# Design review: a minibinder for a PhnB-like domain

The starting design was a 70-residue minibinder that laid two strands alongside strands of its target, a PhnB-like domain-containing protein from Actinomycetes, and rested a helix against the target's sheet.

Target sequence: MTTKFNPYVVFWGNARQAMEFYQRVFGGTLTLTTYGELGRQHPDGADKIVHGVLDTDIGFTLMGADAPPEIAQTSSTNVALFVSGTDADTMHGYWKQLSDGGSVLDPLAKQDWGNEKGACKDGFGTSWLVEIVQPRS

Starting binder: LSEDNLERVEVEVQGRIRPGVLYRSPGASVLAFFNDEGDLVAAIAEWEPNNPDFDPFEVMDLIRDYYERQ

Predicted complex (target, then binder):
């Protein structure tokens, strides 16, 4: 039995801007399909994103879309995406870009002899956990 | 935290099958996957907002330890 790891983030009008932002942060191939391209209606315009896929350069796929208006927005449960790596310059770069324009819940800081951990919400409302893991020899 | 909350799984990522670990508890869940070097790459976590008993970084450490013992 296999489980797919394809996080799907829902937006309410700005999915294009969000997915282009994540492409700038993580790199990779971005494919965006609009409601208009599929002949579907969205009351906020045919240019809204019905399906977006970012195949990141760092080994995961991030998907996103603008919800149709009949989907109620809810925020009663915390959801976060966690990224981890050993290259401090790269991971600090992700942290800076994700947290800039958003809010910091836990500043990226060294914990217990080496690992740095941080939590933020970006300017598009997505919550991130970032960890820099000390390489061991 | 309990190893009863942990399960080794297979995770499809970018068309490839990778090893993963699923953590479940009554107020939280985490799905994580690892690369070919055995490093945790990414995870998704979901938890109840008003329950401070869930610490996603502690759960990630537990996931790593569990995976390394497999």
């Amino acid at each position: 039995m296999t489980t797919k790891f394809n996080p799907y983030v829902v937006f309410w009008g700005n999915a294009r801007q969000a997915m282009e932002f994540y492409q700038r942060v993580f790199g990779g191939t971005l494919t965006l399909t609009t409601y208009g391209e599929l002949g579907r209606q969205h009351p906020d315009g045919a240019d809204k994103i019905v399906h977006g896929v970012l195949d990141t350069d760092i080994g995961f796929t991030l998907m996103g879309a603008d919800a149709p208006p009949e989907i109620a927005q809810t925020s009663s449960t915390n959801v976060a995406l966690f990224v981890s790596g050993t290259d401090a310059d790269t991971m600090h770069g992700y942290w800076k870009q994700l947290s800039d324009g958003g809010s910091v819940l836990d500043p990226l800081a060294k914990q217990d002899w080496g690992n740095e951990k941080g939590a933020c919400k970006d300017g598009f409302g997505t919550s991130w956990l970032v960890e820099i893991v000390q390489p061991r020899s | 935290l309990s190893e009863d909350n942990l399960e080794r799984v297979e995770v499809e990522v970018q068309g490839r099958i990778r090893p993963g670990v699923l953590y479940r508890s009554p107020g939280a869940s985490v799905l994580a996957f690892f690369n070919d070097e055995g490093d945790l790459v990414a995870a998704i976590a979901e938890w109840e907002p008003n329950n401070p008993d869930f610490d996603p970084f502690e759960v990630m450490d537990l996931i790593r330890d569990y995976y390394e013992r497999q």

The binder's first strand paired with target Thr3 and Phe5, and its fourth strand and the following loop ran along target Asn78 to Ser84. Hydrophobic side chains gathered around target Phe5 and Phe82, while the helix formed salt bridges with target Lys117 and Glu131.

All structures and outcomes here were computed, and none was checked by experiment. Each round mutated the incumbent, the best binder up to that point.

## The fourth strand and the flanking loops

Round 1 tried Q14N+P49L in two loops. Gln14 had hydrogen-bonded to the backbone of target Thr56 and Phe60, and Pro49 had rested on target Ser76. The variant was far less likely to bind, by the model. No reliable bound structure emerged, so the effect of shortening the amide could not be separated from that of losing a rigid proline.

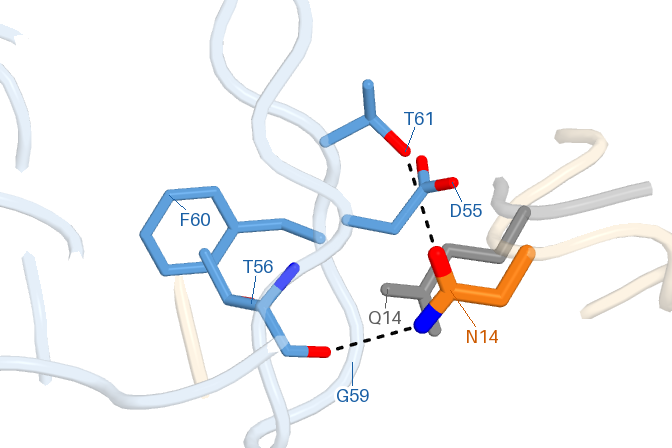
Q14N beside target Thr56, Gly59 and Phe60, with the old side chain gray, the new one orange and target residues blue. In every panel, a dashed line is a polar contact in that particular model; a bond that most other predictions lack is treated as absent in the text.

Round 2 introduced V41F+M60V. Val41, on the fourth strand, had paired with the backbone of target Ser84, and Met60, in the helix, had touched target Phe82. The pair came out far ahead in the prediction and became the incumbent. Phe41 kept the pairing and reached target Gly59, while Val60 still met Phe82. Added aromatic surface or a more compact helix contact may have helped, but neither was tested alone.

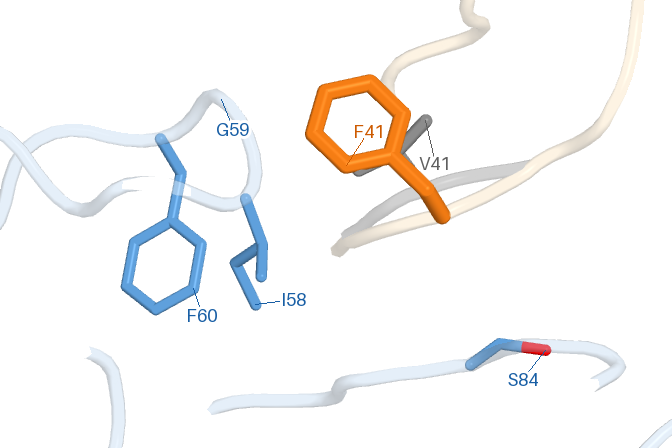
V41F among target Ile58, Gly59, Phe60 and Ser84.

Round 3 made I44D+A45W on the fourth strand. Ile44 had nestled against target Phe5, Pro7 and Leu81, and Ala45 had paired with target Ala80. The mutations were predicted to destabilize the complex severely, and no dependable placement was found. Burying a carboxylate in a hydrophobic patch was a likely cost, and tryptophan may also have crowded the strand.

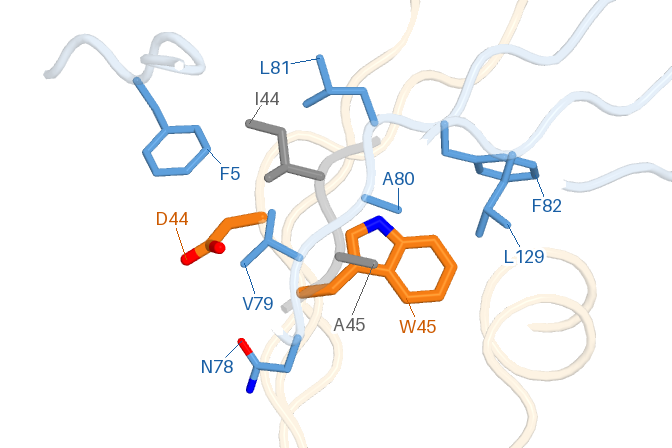
I44D+A45W near target Phe5, Ala80, Leu81 and Phe82.

Round 4 combined Q14N+E46Y. Besides its hydrogen bonds, Gln14 had touched target Asp55 and Gly59, while loop residue Glu46 had lain against target Val79. The result was a poorer predicted binder. Tyr46 stayed on Val79, and Asn14 kept the bond to target Thr56 but exchanged the one to Phe60 for one to Thr61. The shorter amide may have suited this target loop less well.

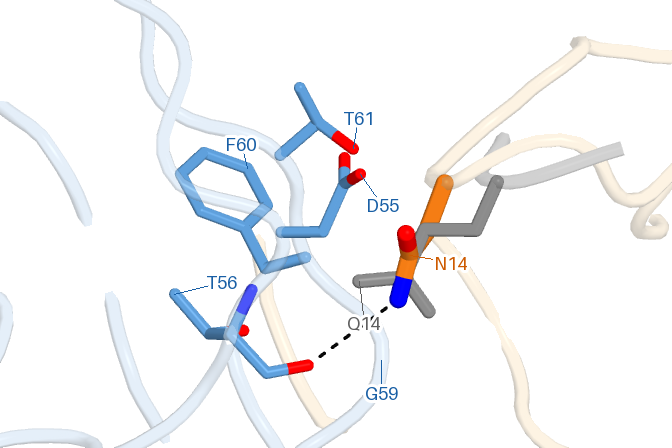
Q14N with target Asp55, Thr56, Phe60 and Thr61.

## The sheet around target Phe82 and its borders

Round 5 tested A43V+F57L. Ala43 had paired with and touched target Phe82, and the helix's Phe57 had covered target Phe82, Lys117 and Leu129. Predicted binding diminished sharply, with no trustworthy complex to inspect. Leucine may have covered that broad surface poorly, or the branched valine may have crowded the paired strands.

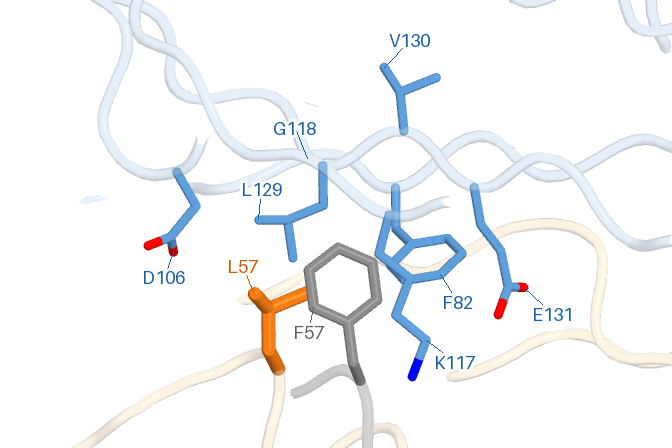
F57L facing target Phe82, Lys117 and Leu129.

In round 6, L31H+L40N replaced a third-strand leucine that had touched target Phe5 and a fourth-strand leucine that had touched target Phe82. This design fell far behind in the prediction. His31 still met Phe5, but Asn40 left Phe82 and only grazed target Ser84 and Gly85. Polar groups were probably poor substitutes beside these aromatic rings.

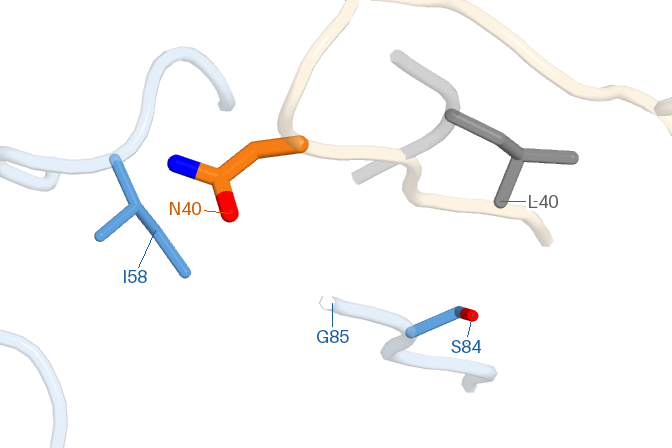
L40N near target Ile58, Ser84 and Gly85, with the old binder overlaid on the new pose.

Round 7 brought A45V+W47N. Ala45 had paired with target Ala80, while loop residue Trp47 had paired with target Asn78 and lain across Asn78 to Ala80. Predicted binding was essentially unchanged, and the incumbent stayed. Both backbone bonds survived, Val45 gained packing with target Ala80 and Leu129, and the tryptophan's packing disappeared. Gain and loss may have cancelled, or both may have mattered little.

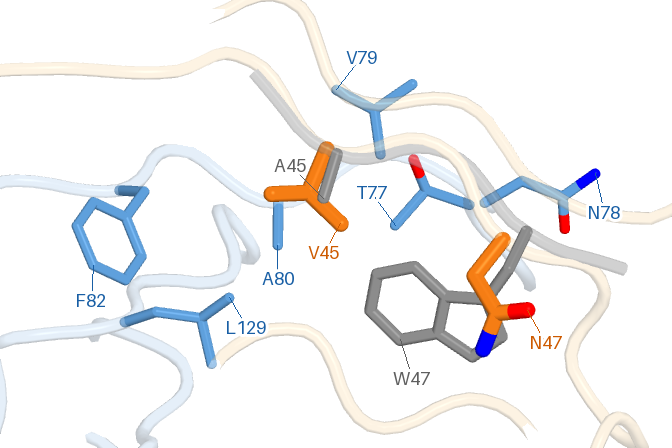
A45V+W47N along target Asn78, Val79, Ala80 and Leu129.

Round 8 applied Q14Y+A42T. Gln14 had bonded to the backbone of target Thr56 and Phe60, and fourth-strand Ala42 had touched that same phenylalanine. By the model, binding became much less likely, and the binder had no well-defined position. Tyrosine probably could not reproduce the amide's bonds, though the larger, polar Thr42 could also have interfered.

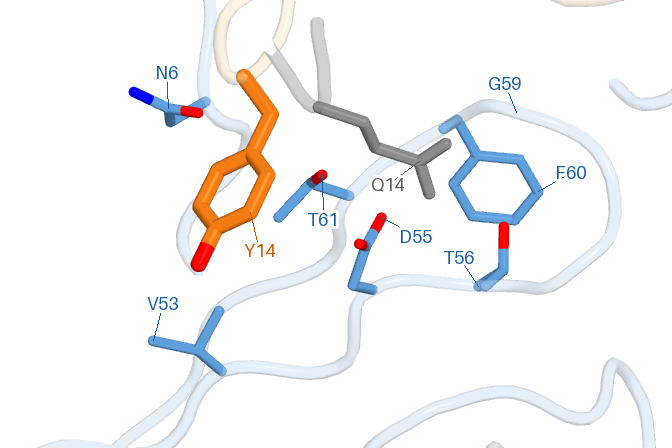
Q14Y beside target Asp55, Thr56, Gly59 and Phe60.

Round 9 joined E12T+L40N. First-strand Glu12 had paired with target Thr3 and touched target Lys4, and Leu40 had leaned on target Phe82. The variant was a far poorer predicted binder, without a credible docked structure. Both designs carrying Asn40 had now fared badly, which cast suspicion on it, although removing an acid beside Lys4 may have contributed.

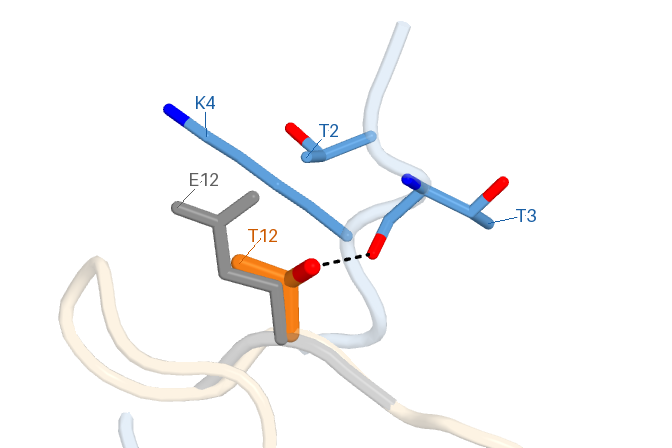
E12T next to target Thr2, Thr3 and Lys4.

Round 10 altered two charges with E46R+R64A. Glu46 had touched target Val79, and the helix's Arg64 had formed a salt bridge with target Glu131. The pair was predicted to destabilize the complex greatly. Arg46 kept the Val79 contact, whereas Ala64 had no lasting partner. The missing salt bridge was the simplest explanation, but the charge reversal could not be excluded.

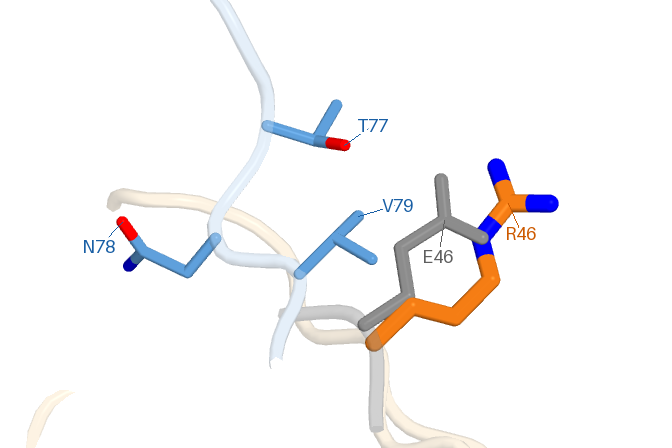
E46R by target Thr77, Asn78 and Val79.

Round 11 shrank two side chains with L40V+W47S. Leu40 had contacted target Phe82, and Trp47 had covered target Asn78 to Ala80. The design came out behind in the prediction. Ser47 merely brushed Asn78, while Val40 stayed on Phe82 and took over binder Phe41's backbone pairing with target Ser84. The strand seemed to have slipped, perhaps without enough new packing to compensate.

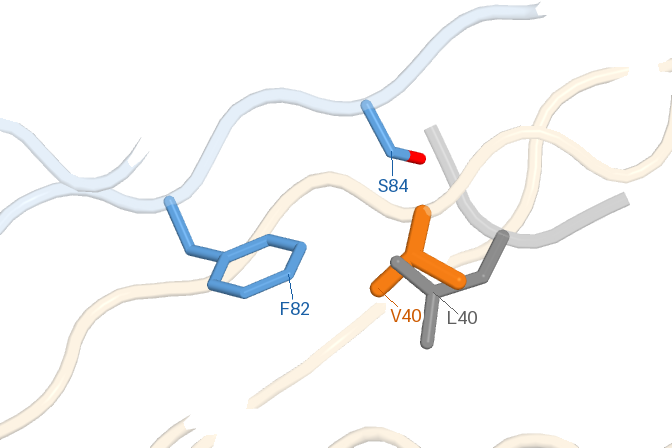
L40V with target Phe82 and Ser84.

## The region around target Ile58

Round 12 tried E37Q+D39F, at a loop and the start of the fourth strand. Neither acid had made a persistent target contact. The mutations were predicted to boost binding and were carried forward. Gln37 skimmed target Asp57 to Gly59, while Phe39 settled among target Ile58, Gly85, Met91 and Tyr94. Filling that largely hydrophobic pocket was the likelier source of the gain, though it was not isolated.

The fourth strand also shifted register by one residue. In the new incumbent, binder Leu40, Ala42 and Ile44 paired with target Ser84, Phe82 and Ala80, taking over from binder positions 41, 43 and 45.

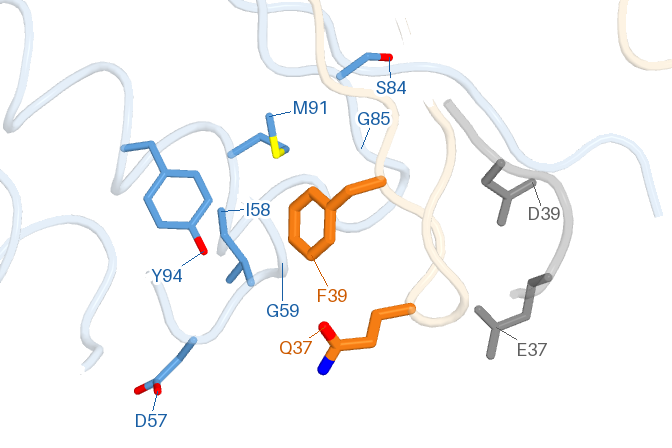
E37Q+D39F near target Ile58, Gly85, Met91 and Tyr94, with the old binder overlaid on the new pose.

Round 13 enlarged two fourth-strand residues with F39W+A42I. Phe39 had occupied the pocket by target Met91, and Ala42 had paired with and touched target Phe82. The model made this variant far less likely to bind. Trp39 reached target Val83 and Thr90, and Ile42 kept alanine's contacts, but binder Phe41 lost target Gly59 and binder Ile44 lost target Phe82. The extra bulk may have unseated the strand.

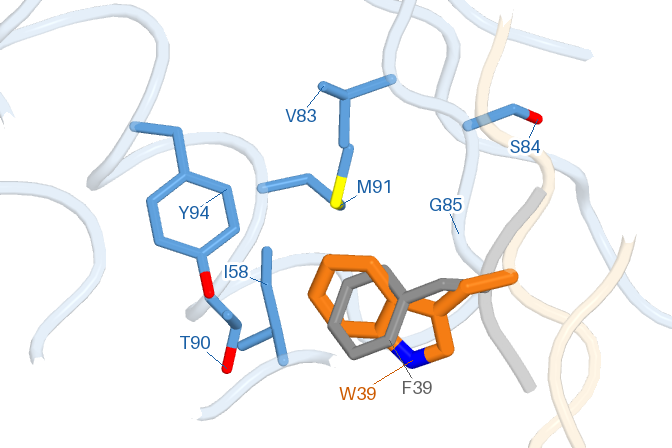
F39W among target Ile58, Val83, Thr90, Met91 and Tyr94.

Round 14 combined Q14N+W47S. Gln14 had still bonded to target Thr56 and Phe60, while Trp47 by now had only grazed target Asn78. Predicted binding diminished. Ser47 made no consistent contact, and Asn14 lost both bonds to the target backbone, bonding to target Thr61 instead. With so little tryptophan contact to lose, the shorter amide was the more plausible cause.

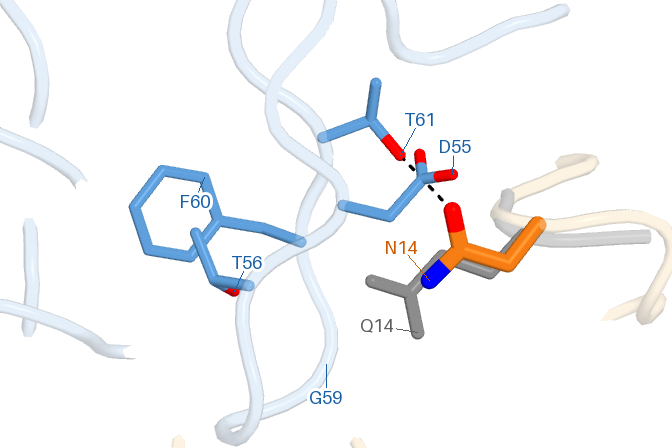
Q14N opposite target Asp55, Thr56, Phe60 and Thr61.

Round 15 tested Q14N+L40V. Gln14 had held the same target loop, and Leu40 had paired with target Ser84 while touching both it and Phe82. A much poorer predicted binder resulted. Asn14 scarcely reached target Asp55 and Thr61. Val40 kept the pairing, but both it and binder Ile44 lost Phe82. Loosening two separate sites at once may explain the size of the drop.

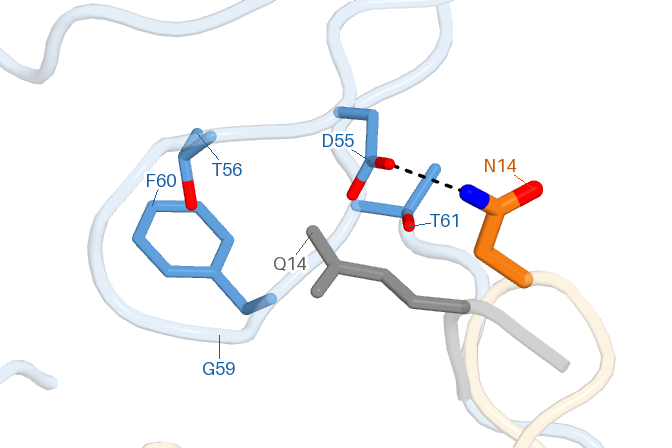
Q14N near target Asp55, Gly59 and Thr61.

## The third and fourth strands

Round 16 introduced N35T+A45I. Third-strand Asn35 had hydrogen-bonded to the backbone of target Ile58, and Ala45 had lightly touched target Asn78. The pair came out ahead in the prediction and became the incumbent. Thr35 kept the bond and added packing with target Ile58 and Gly59, binder Phe39 reached target Thr90, and Ile45 remained peripheral. Threonine's combination of hydroxyl and methyl plausibly suited this loop, although both new residues also favor strand conformations.

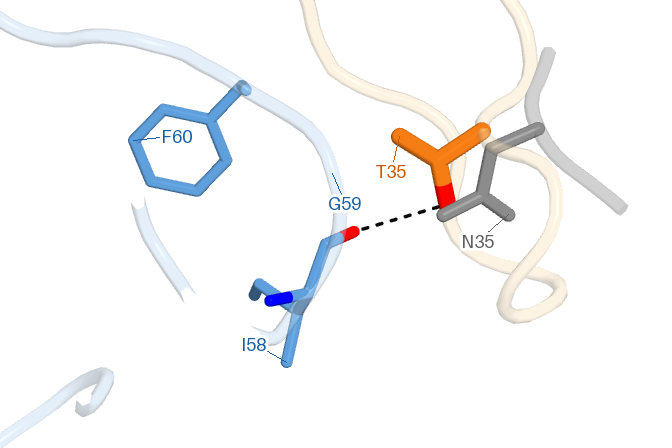
N35T against target Ile58, Gly59 and Phe60.

Round 17 made L31I+I44M. Leu31 had touched target Phe5, and Ile44 had paired with target Ala80 while packing against Ala80 and Phe82. The mutations were predicted to destabilize the complex. Ile31 still met Phe5, but Met44 retained only the backbone bond. Flexible methionine may have fitted the sheet less snugly than branched isoleucine.

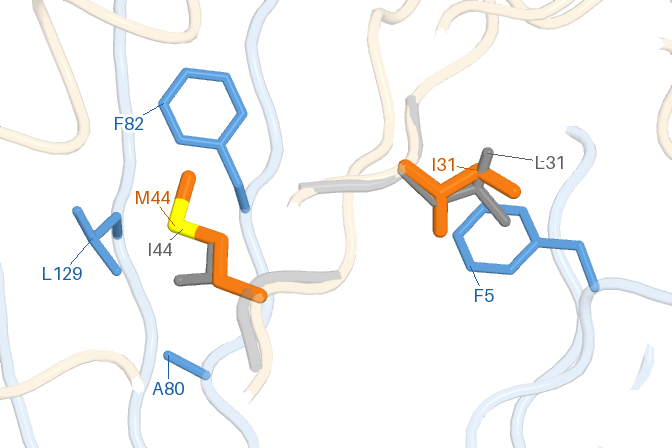
L31I+I44M with target Phe5, Ala80, Phe82 and Leu129.

## The whole interface

The best design was the one from round 16, carrying N35T+E37Q+D39F+V41F+A45I+M60V. It was a far better predicted binder than the start, with a confidently modelled interface.

Final binder: LSEDNLERVEVEVQGRIRPGVLYRSPGASVLAFFTDQGFLFAAIIEWEPNNPDFDPFEVVDLIRDYYERQ

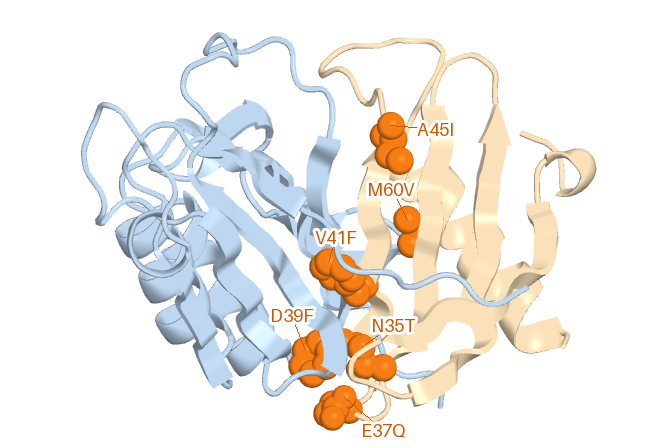
The final complex, with the target pale blue, the binder pale orange and side chains changed from the start as orange spheres.

The predictions favored a binder that paired with two target strands: binder positions 10 and 12 with target Thr3 and Phe5, and positions 40, 42, 44 and 46 with target Ser84, Phe82, Ala80 and Asn78. Hydrophobic side chains accompanied this pairing. Binder Val11, Val13, Leu31 and Phe33 surrounded target Phe5, as did binder Phe41, which ended up also touching target Pro7, Phe60, Leu81 and Val83. Binder Leu40, Ile44, Phe57 and Val60 covered target Phe82, and binder Phe39 filled the pocket between target Ile58, Met91 and Tyr94.

At the margins, the favored polar residues were Gln14 and Thr35, both bonded to target backbone, and Arg64, bridged to target Glu131. Binder position 45 accepted branched hydrophobic residues, and Trp47 ended outside the main interface.

Because mutations came in pairs, the warnings are inferences. The predictions argued against shortening or enlarging binder Gln14, putting polar residues at binder positions 31, 40 or 44, trimming Leu40, Phe57 or Arg64, and adding bulk beyond phenylalanine at 39 and alanine at 42.